Client: The target is an endolysin.

Target sequence: MRTNNIDAIKEHEGLRLVAYLDSVGVWTIGYGDTGPDVVKGLTITKEEAEKRLRKRLVEFEGYVNTYVKVPLKQHQFDALVSLVYNIGPANFKTSTLLKKLNAGDYIGAADQFLVWDKGRVDGKLVVIKGLANRRAKERKQFLGE

Starting binder: QGDFPEADFKEKDPEEQIEMLKVFGEDRGLSKEVIKKFAKRMKKLKSDEEKLKVLRELLKVKP

Folding the sequences together gives this model.
């Protein structure tokens, strides 16, 4: 299955044309892209940022296609790709969300989007408003609302 | 980033907790020997808080 609408992911990630260090010290550029070529001083165009995103999404589509064992509608698939792009494949693979989804509990899986709303600020685990808002939008997308 | 949901870890049975540790170790590119050592340490623990400390320690190991 392939992502149909990436506009939500672009909005969630935001756009940076000059490489920057994320909160855990990883060089990042474009719509949240990383990799060995992303180093201090790298600058890309908006067109290259979109190309990088579309290429990277192939990997994350692969994770969803591999780990989800139940039927998905297009909007459910797109919501899952958006989540996995943000939380990473290890978190998704071991998530209660995936366990419930593969048991056929689509509503329980939808509610599990909401648990991925925290980050560390000064060593303290706190709700990040931007993540909570994103999870709520992704849950609505998964539900077709 | 940061912390995976600790509540999600605590909802797992002990075998699932060990599997989660192995998946995270593999994702970081750690050797099978390092992952096995951390898994053995976690198997000896009873409290979820001590298990979480072991998992966080694994997440700090450089590949």
């Amino acid at each position: 299955m392939r992502t149909n609408n990436i506009d939500a992911i672009k909005e969630h990630e935001g756009l940076r044309l000059v490489a920057y260090l994320d909160s855990v010290g990883v060089w990042t550029i474009g719509y949240g892209d990383t990799g060995p070529d992303v180093v201090k001083g790298l600058t890309i165009t908006k067109e290259e940022a979109e190309k990088r995103l579309r290429k990277r999404l192939v990997e994350f589509e692969g994770y969803v296609n591999t780990y989800v064992k139940v039927p998905l509608k297009q909007h459910q698939f797109d919501a899952l790709v958006s989540l996995v792009y943000n939380i990473g494949p290890a978190n998704f693979k071991t998530s209660t969300l995936l366990k419930k989804l593969n048991a056929g509990d689509y509503i329980g899986a939808a509610d599990q989007f909401l648990v991925w709303d925290k980050g560390r600020v000064d060593g303290k685990l706190v709700v990040i408003k931007g993540l909570a808002n994103r999870r709520a939008k992704e849950r609505k997308q998964f539900l077709g609302e | 980033q940061g912390d995976f949901p600790e509540a999600d870890f605590k909802e797992k049975d002990p075998e699932e907790q060990i599997e989660m540790l192995k998946v995270f170790g593999e994702d970081r590119g750690l050797s099978k020997e390092v992952i096995k050592k951390f898994a053995k340490r976690m198997k000896k623990l009873k409290s979820d808080e001590e298990k979480l400390k072991v998992l966080r320690e694994l997440l700090k190991v450089k590949p």

Consultant: All structures and outcomes here are computed predictions, and none has been measured.

Client: What does V34T do in the binder's second helix?

Consultant: The variant comes out about level with the start, which remains the incumbent. Neither has a reliably placed complex, so there are no contacts to compare.

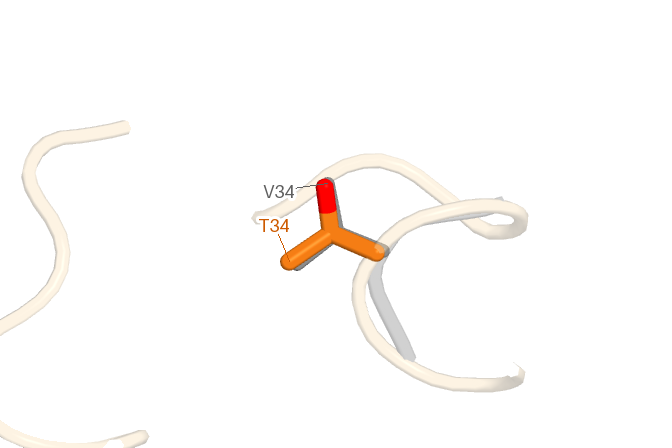
V34T, with no target residue near enough to draw; close-ups show old side chains in gray, new ones in orange and target residues in blue. These views use one predicted model apiece and draw its polar contacts as dashes; the description keeps to bonds found in a majority of the models.

Client: And D3Y, in the opening loop?

Consultant: It is essentially tied by the score. With aspartate or tyrosine here, the binder's placement stays uncertain.

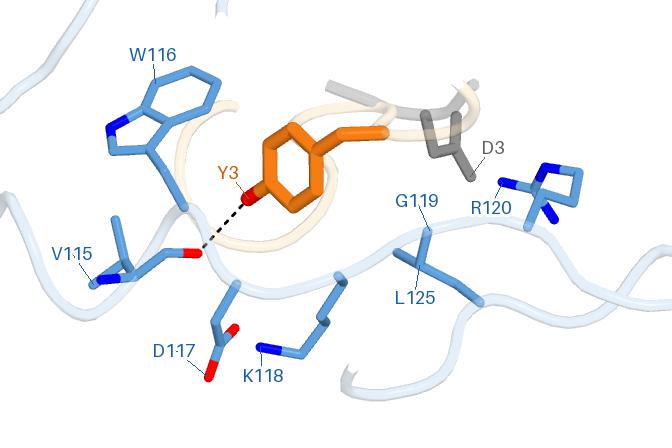
D3Y with target residues Val115 through Arg120 and Leu125.

Client: What about F24H+R56E, in the first and third helices?

Consultant: This variant comes out ahead and becomes the incumbent. A defined interface appears: binder His24 lies against target Ala90 and Asn91, hydrogen-bonding to the latter, while binder Glu56 forms a salt bridge with target Arg120. The old arginine could have repelled that partner, but either replacement may account for the gain.

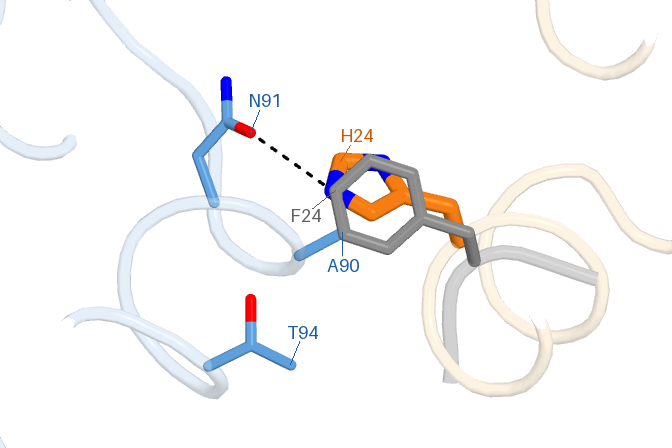
F24H with target Ala90, Asn91 and Thr94.

Client: How does F4H+E6D fare in the loop?

Consultant: It is superior by the score, and both replacements carry forward. The pose shifts, and both binder positions leave target Leu125. His4 meets target Asn86, Ile87 and Leu131, hydrogen-bonding to Asn86 and, through its backbone, to Asn91. Binder Asp6 only grazes the target. With so much moving, neither earns individual credit.

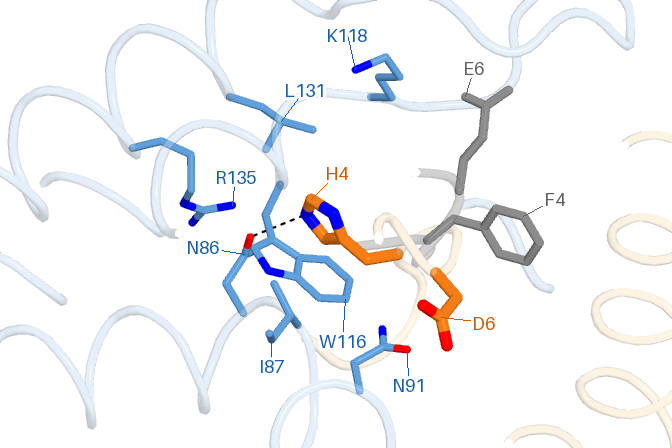
F4H+E6D, the old binder overlaid on the new pose, with target Asn86, Ile87, Asn91, Trp116 and Leu131.

Client: What happens with D27F, in the first helix?

Consultant: It comes out far ahead in the prediction and takes over as incumbent. Binder Asp27 touched only target Ala90, whereas Phe27 also reaches Tyr63, Tyr67 and Pro89. An aromatic ring probably suits this largely nonpolar patch because it covers the surface without burying a charge.

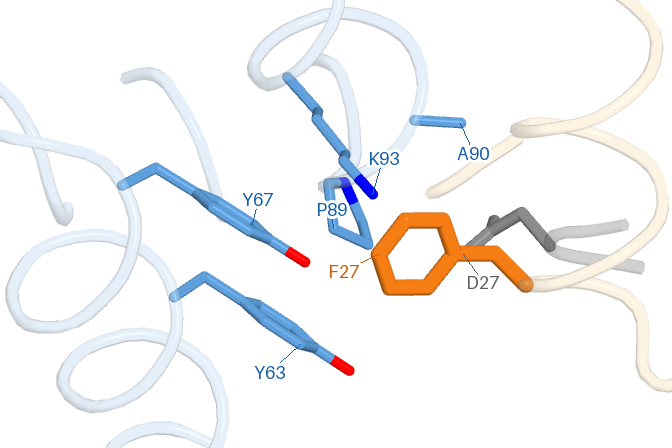
D27F with target Tyr63, Tyr67, Pro89 and Ala90.

Client: Suppose the binder takes H24F+F27D?

Consultant: That variant is far inferior by the score. Binder Phe24 keeps the histidine's neighbors but cannot hydrogen-bond to target Asn91, and binder Asp27 gives up target Tyr63, Tyr67 and Pro89. The previous variant suggests that losing the ring at 27 explains much of the drop.

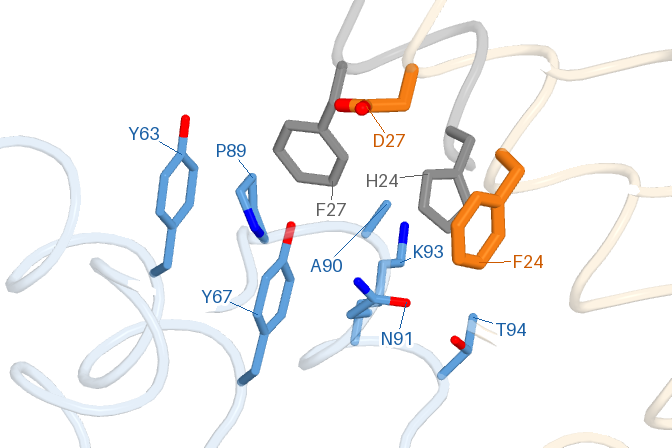
H24F+F27D with target Tyr63, Tyr67, Pro89, Ala90 and Asn91.

Client: How about Q1L+D3N+A7I+M20Y, across the loop and first helix?

Consultant: The prediction puts it far behind. All four positions keep their packing partners, but binder Leu1 lacks the glutamine's hydrogen bond to the backbone of target Gly32. Binder Glu56 also loses its salt bridge to target Arg120. New backbone hydrogen bonds form elsewhere, and no single culprit can be identified.

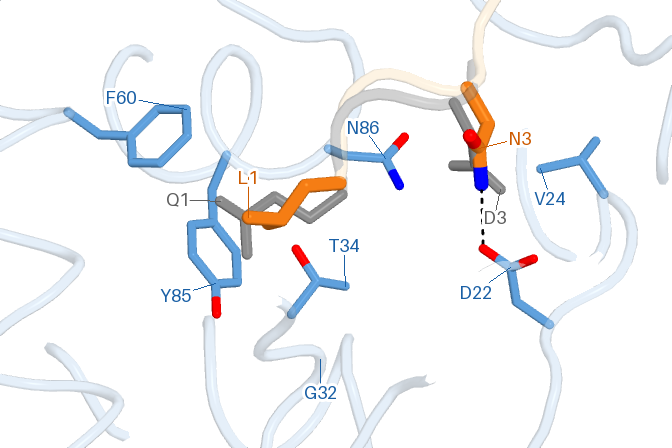
Q1L+D3N with target Val24, Gly32, Phe60 and Tyr85.

Client: What does M20A do alone?

Consultant: It comes out ahead, giving a new incumbent. Binder Ala20 touches target Thr94 just as methionine did, and binder Gln1 gains a hydrogen bond to target Thr34. A small, helix-favoring residue may seat more easily here, though the contacts hardly settle the reason.

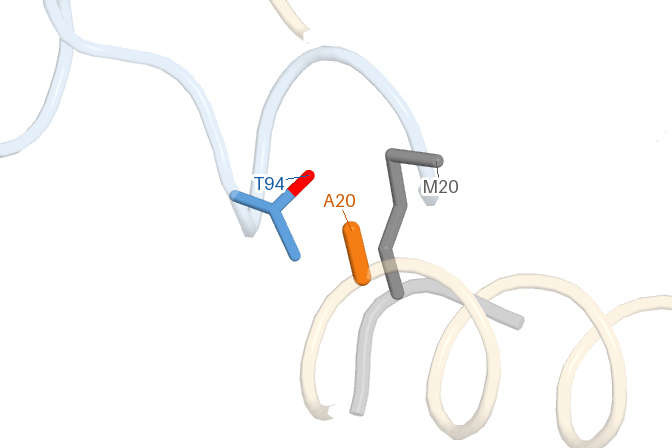
M20A with target Thr94.

Client: And K36R, in the second helix?

Consultant: The score barely moves, so the incumbent stays. Neither side chain makes lasting contact with the target, and the positive charge is conserved.

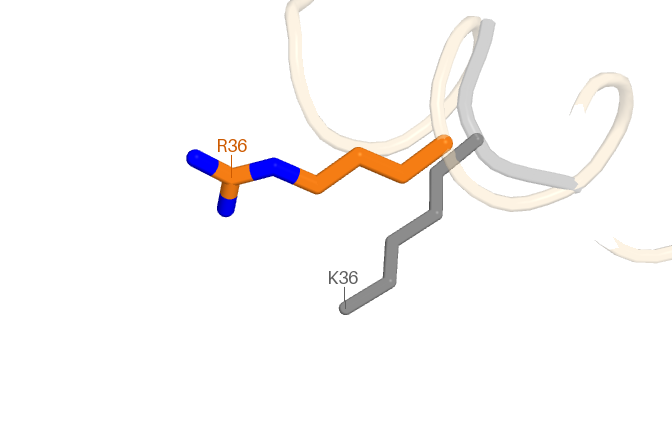
K36R, with no target residue close enough to show.

Client: What comes of D6M+D8M in the loop?

Consultant: This pair is far inferior by the score. Binder Asp8 hydrogen-bonded to target Thr96 and its backbone; Met8 instead rests against target Val115 and Trp116. Binder Met6 reaches target Leu125, which binder Pro5 loses. The long side chains may rearrange the loop unfavorably, but their effects cannot be separated.

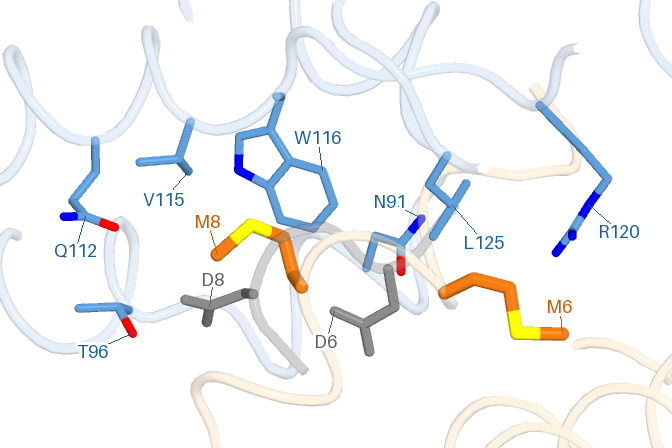
D6M+D8M with target Thr96, Val115, Trp116 and Leu125.

Client: What about D3Y+H24F+F27D+E56R?

Consultant: It falls far behind in the prediction, and the binder no longer has a dependable placement. These replacements remove the groups that hydrogen-bond to target Asn91, cover the tyrosine patch and pair with target Arg120, plausibly too much to lose at once.

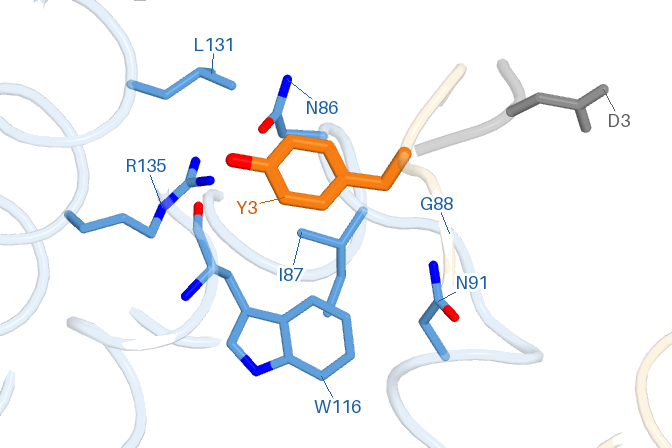
D3Y, the variant overlaid on the earlier design's pose, with target Asn86, Ile87, Asn91 and Trp116.

Client: How does A7Y+H24Y compare?

Consultant: By the score, it is far inferior. Binder Tyr24 preserves the histidine's contacts, including the hydrogen bond to target Asn91. Binder position 7 leaves target Trp116 for Lys118. Either larger ring might fit poorly, and the contacts do not say which.

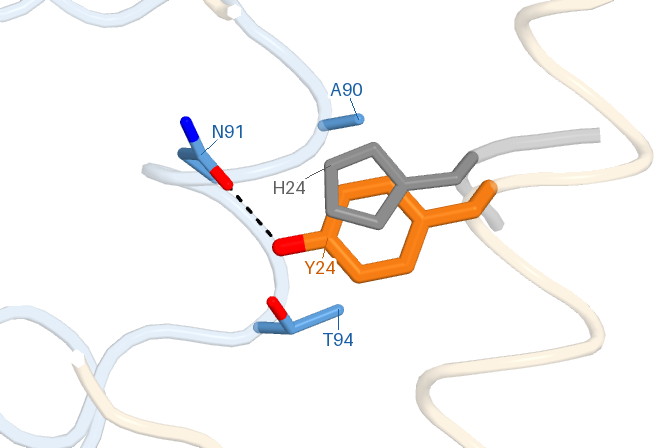
H24Y with target Ala90, Asn91 and Thr94.

Client: And H4F+P5F+D6E+H24R?

Consultant: The variant comes out far behind. Binder Phe4 reaches more target residues but loses the backbone hydrogen bond to Asn91, while binder Phe5 abandons target Gly119 and Leu125. Binder Glu6 gains a salt bridge with target Arg120, and binder Arg24 hydrogen-bonds to target Asn91 and Thr94. Those additions may not offset a disturbed loop.

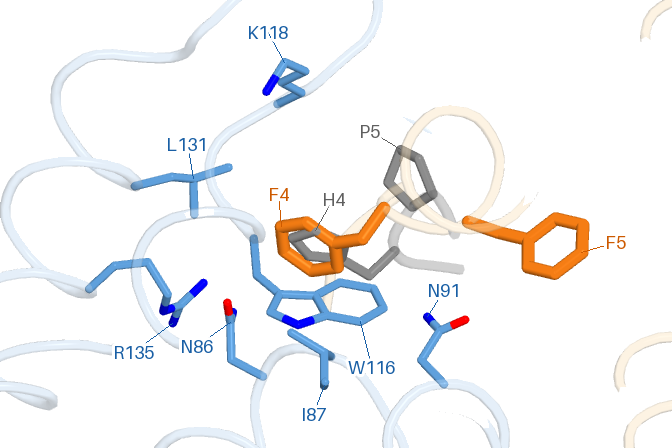
H4F+P5F with target Asn86, Ile87, Asn91, Trp116 and Leu131.

Client: What does P5I do by itself?

Consultant: It is inferior by the score. Binder Ile5 keeps target Leu125 and trades Gly119 for Arg120. Nearby, binder His4 loses target Trp116 and binder Gln1 its hydrogen bond to target Thr34. Proline may help shape the loop with these particular neighbors.

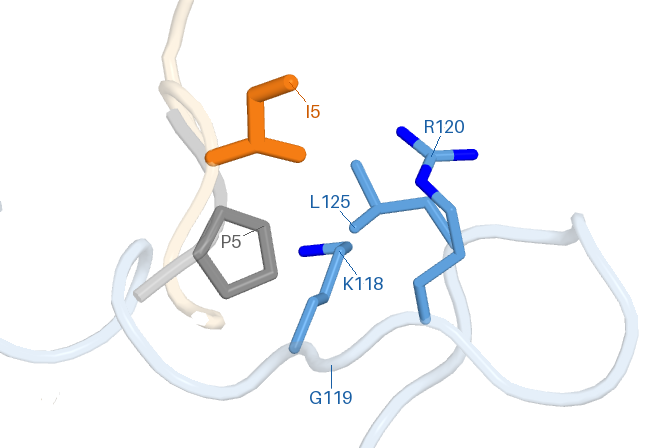
P5I with target Gly119, Arg120 and Leu125.

Client: What of Q1E+D6L+D8N+F27I?

Consultant: It lands far behind in the prediction, with no trustworthy pose to inspect. Isoleucine may be a poor substitute for the ring of binder Phe27, but the three loop replacements could also be responsible.

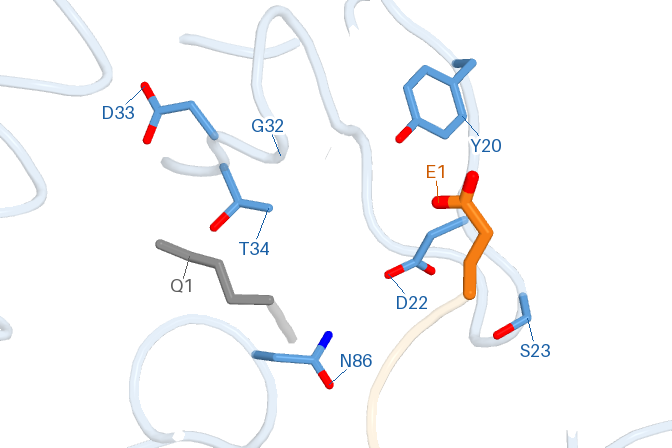
Q1E, the variant overlaid on the earlier design's pose, with target Asp22, Gly32, Thr34 and Asn86.

Client: How does H4F+P5I+A7P+D8L fare?

Consultant: This variant is superior by the score and becomes the incumbent. Binder Phe4 adds target Asn86 and Leu131 to Ile87 and Trp116, this time keeping the backbone hydrogen bond to Asn91. In the same loop, Ile5 holds target Leu125, Pro7 spans target Val115 and Trp116, and Leu8 touches target Thr96 without the aspartate's hydrogen bonds. Since P5I alone came out behind, context seems to matter; perhaps the new proline organizes a more hydrophobic loop.

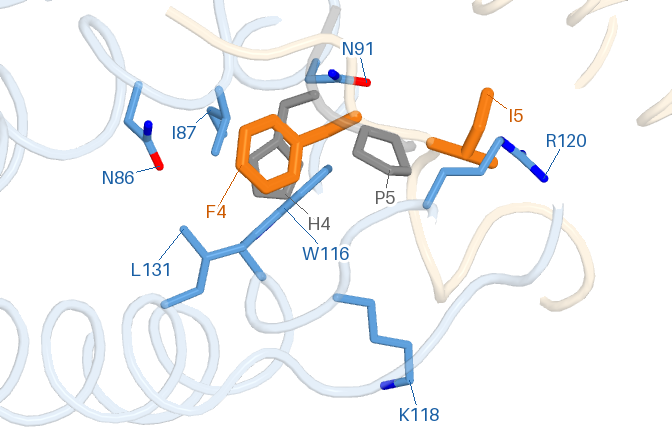
H4F+P5I with target Asn86, Ile87, Asn91, Trp116 and Leu131.

Client: And G2F+D3A+D6E+F27D?

Consultant: The prediction leaves it far behind. The pose shifts, binder Phe2 loses the glycine's backbone hydrogen bond to target Asn86, and binder Ala3 only brushes the target. Binder Glu6 exchanges target Trp116 for Leu125 and a salt bridge with Lys118. Binder Asp27 again retains only target Ala90, a likely contributor to the drop.

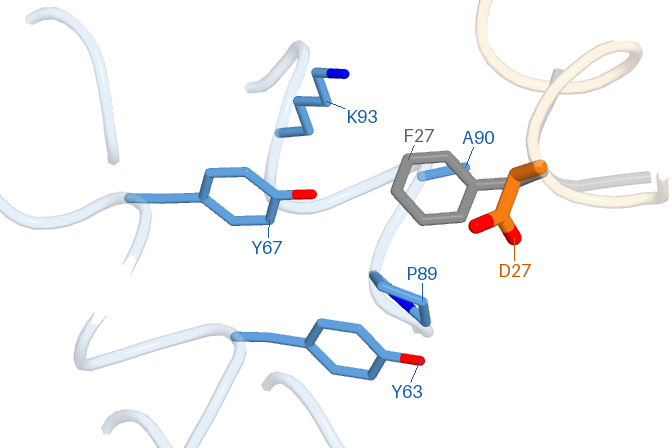
F27D with target Tyr63, Tyr67, Pro89 and Ala90.

Client: Which design is best overall?

Consultant: The incumbent from H4F+P5I+A7P+D8L, which also carries Asp6, Ala20, His24, Phe27 and Glu56. It is far superior to the start by the score, and its interface is confidently predicted.

Its sequence: QGDFIDPLFKEKDPEEQIEALKVHGEFRGLSKEVIKKFAKRMKKLKSDEEKLKVLEELLKVKP

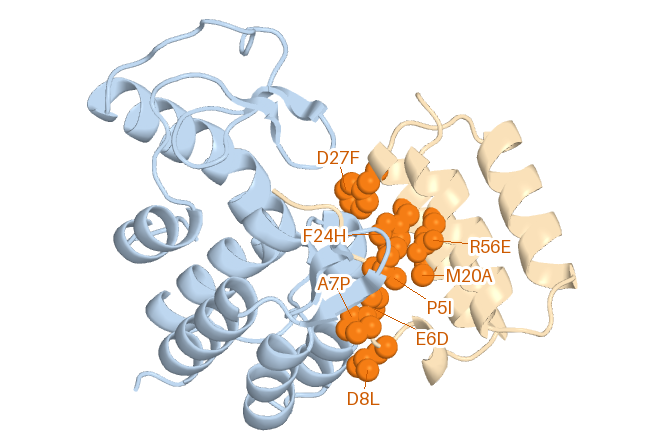
The final complex, with the target pale blue, the binder pale orange and side chains that differ from the start as orange spheres.

Client: So what does this target want from a binder?

Consultant: Most clearly, the predictions favor an aromatic ring at binder position 27, covering target Tyr63, Tyr67, Pro89 and Ala90. On the same helix they favor a small residue at 20 beside target Thr94 and, less certainly, histidine at 24 hydrogen-bonding to target Asn91. Acidic binder residues Glu16 and Glu56 pair with target Lys99 and Arg120, though neither is tested alone.

In the loop, the predictions favor Phe4, Ile5, Pro7 and Leu8 as a set, lying along target Ile87, Leu131, Leu125, Val115, Trp116 and Thr96. Backbone hydrogen bonds from binder Gly2 and Phe4 reach target Asn86 and Asn91.

They disfavor aspartate at binder position 27, and Ile5 without its accompanying replacements. Variants with a residue larger than Asp6, or with bulky rings at 2, 5 or 7, also come out behind, though always with other replacements present. An extra salt bridge or hydrogen bond does not by itself ensure stronger predicted binding.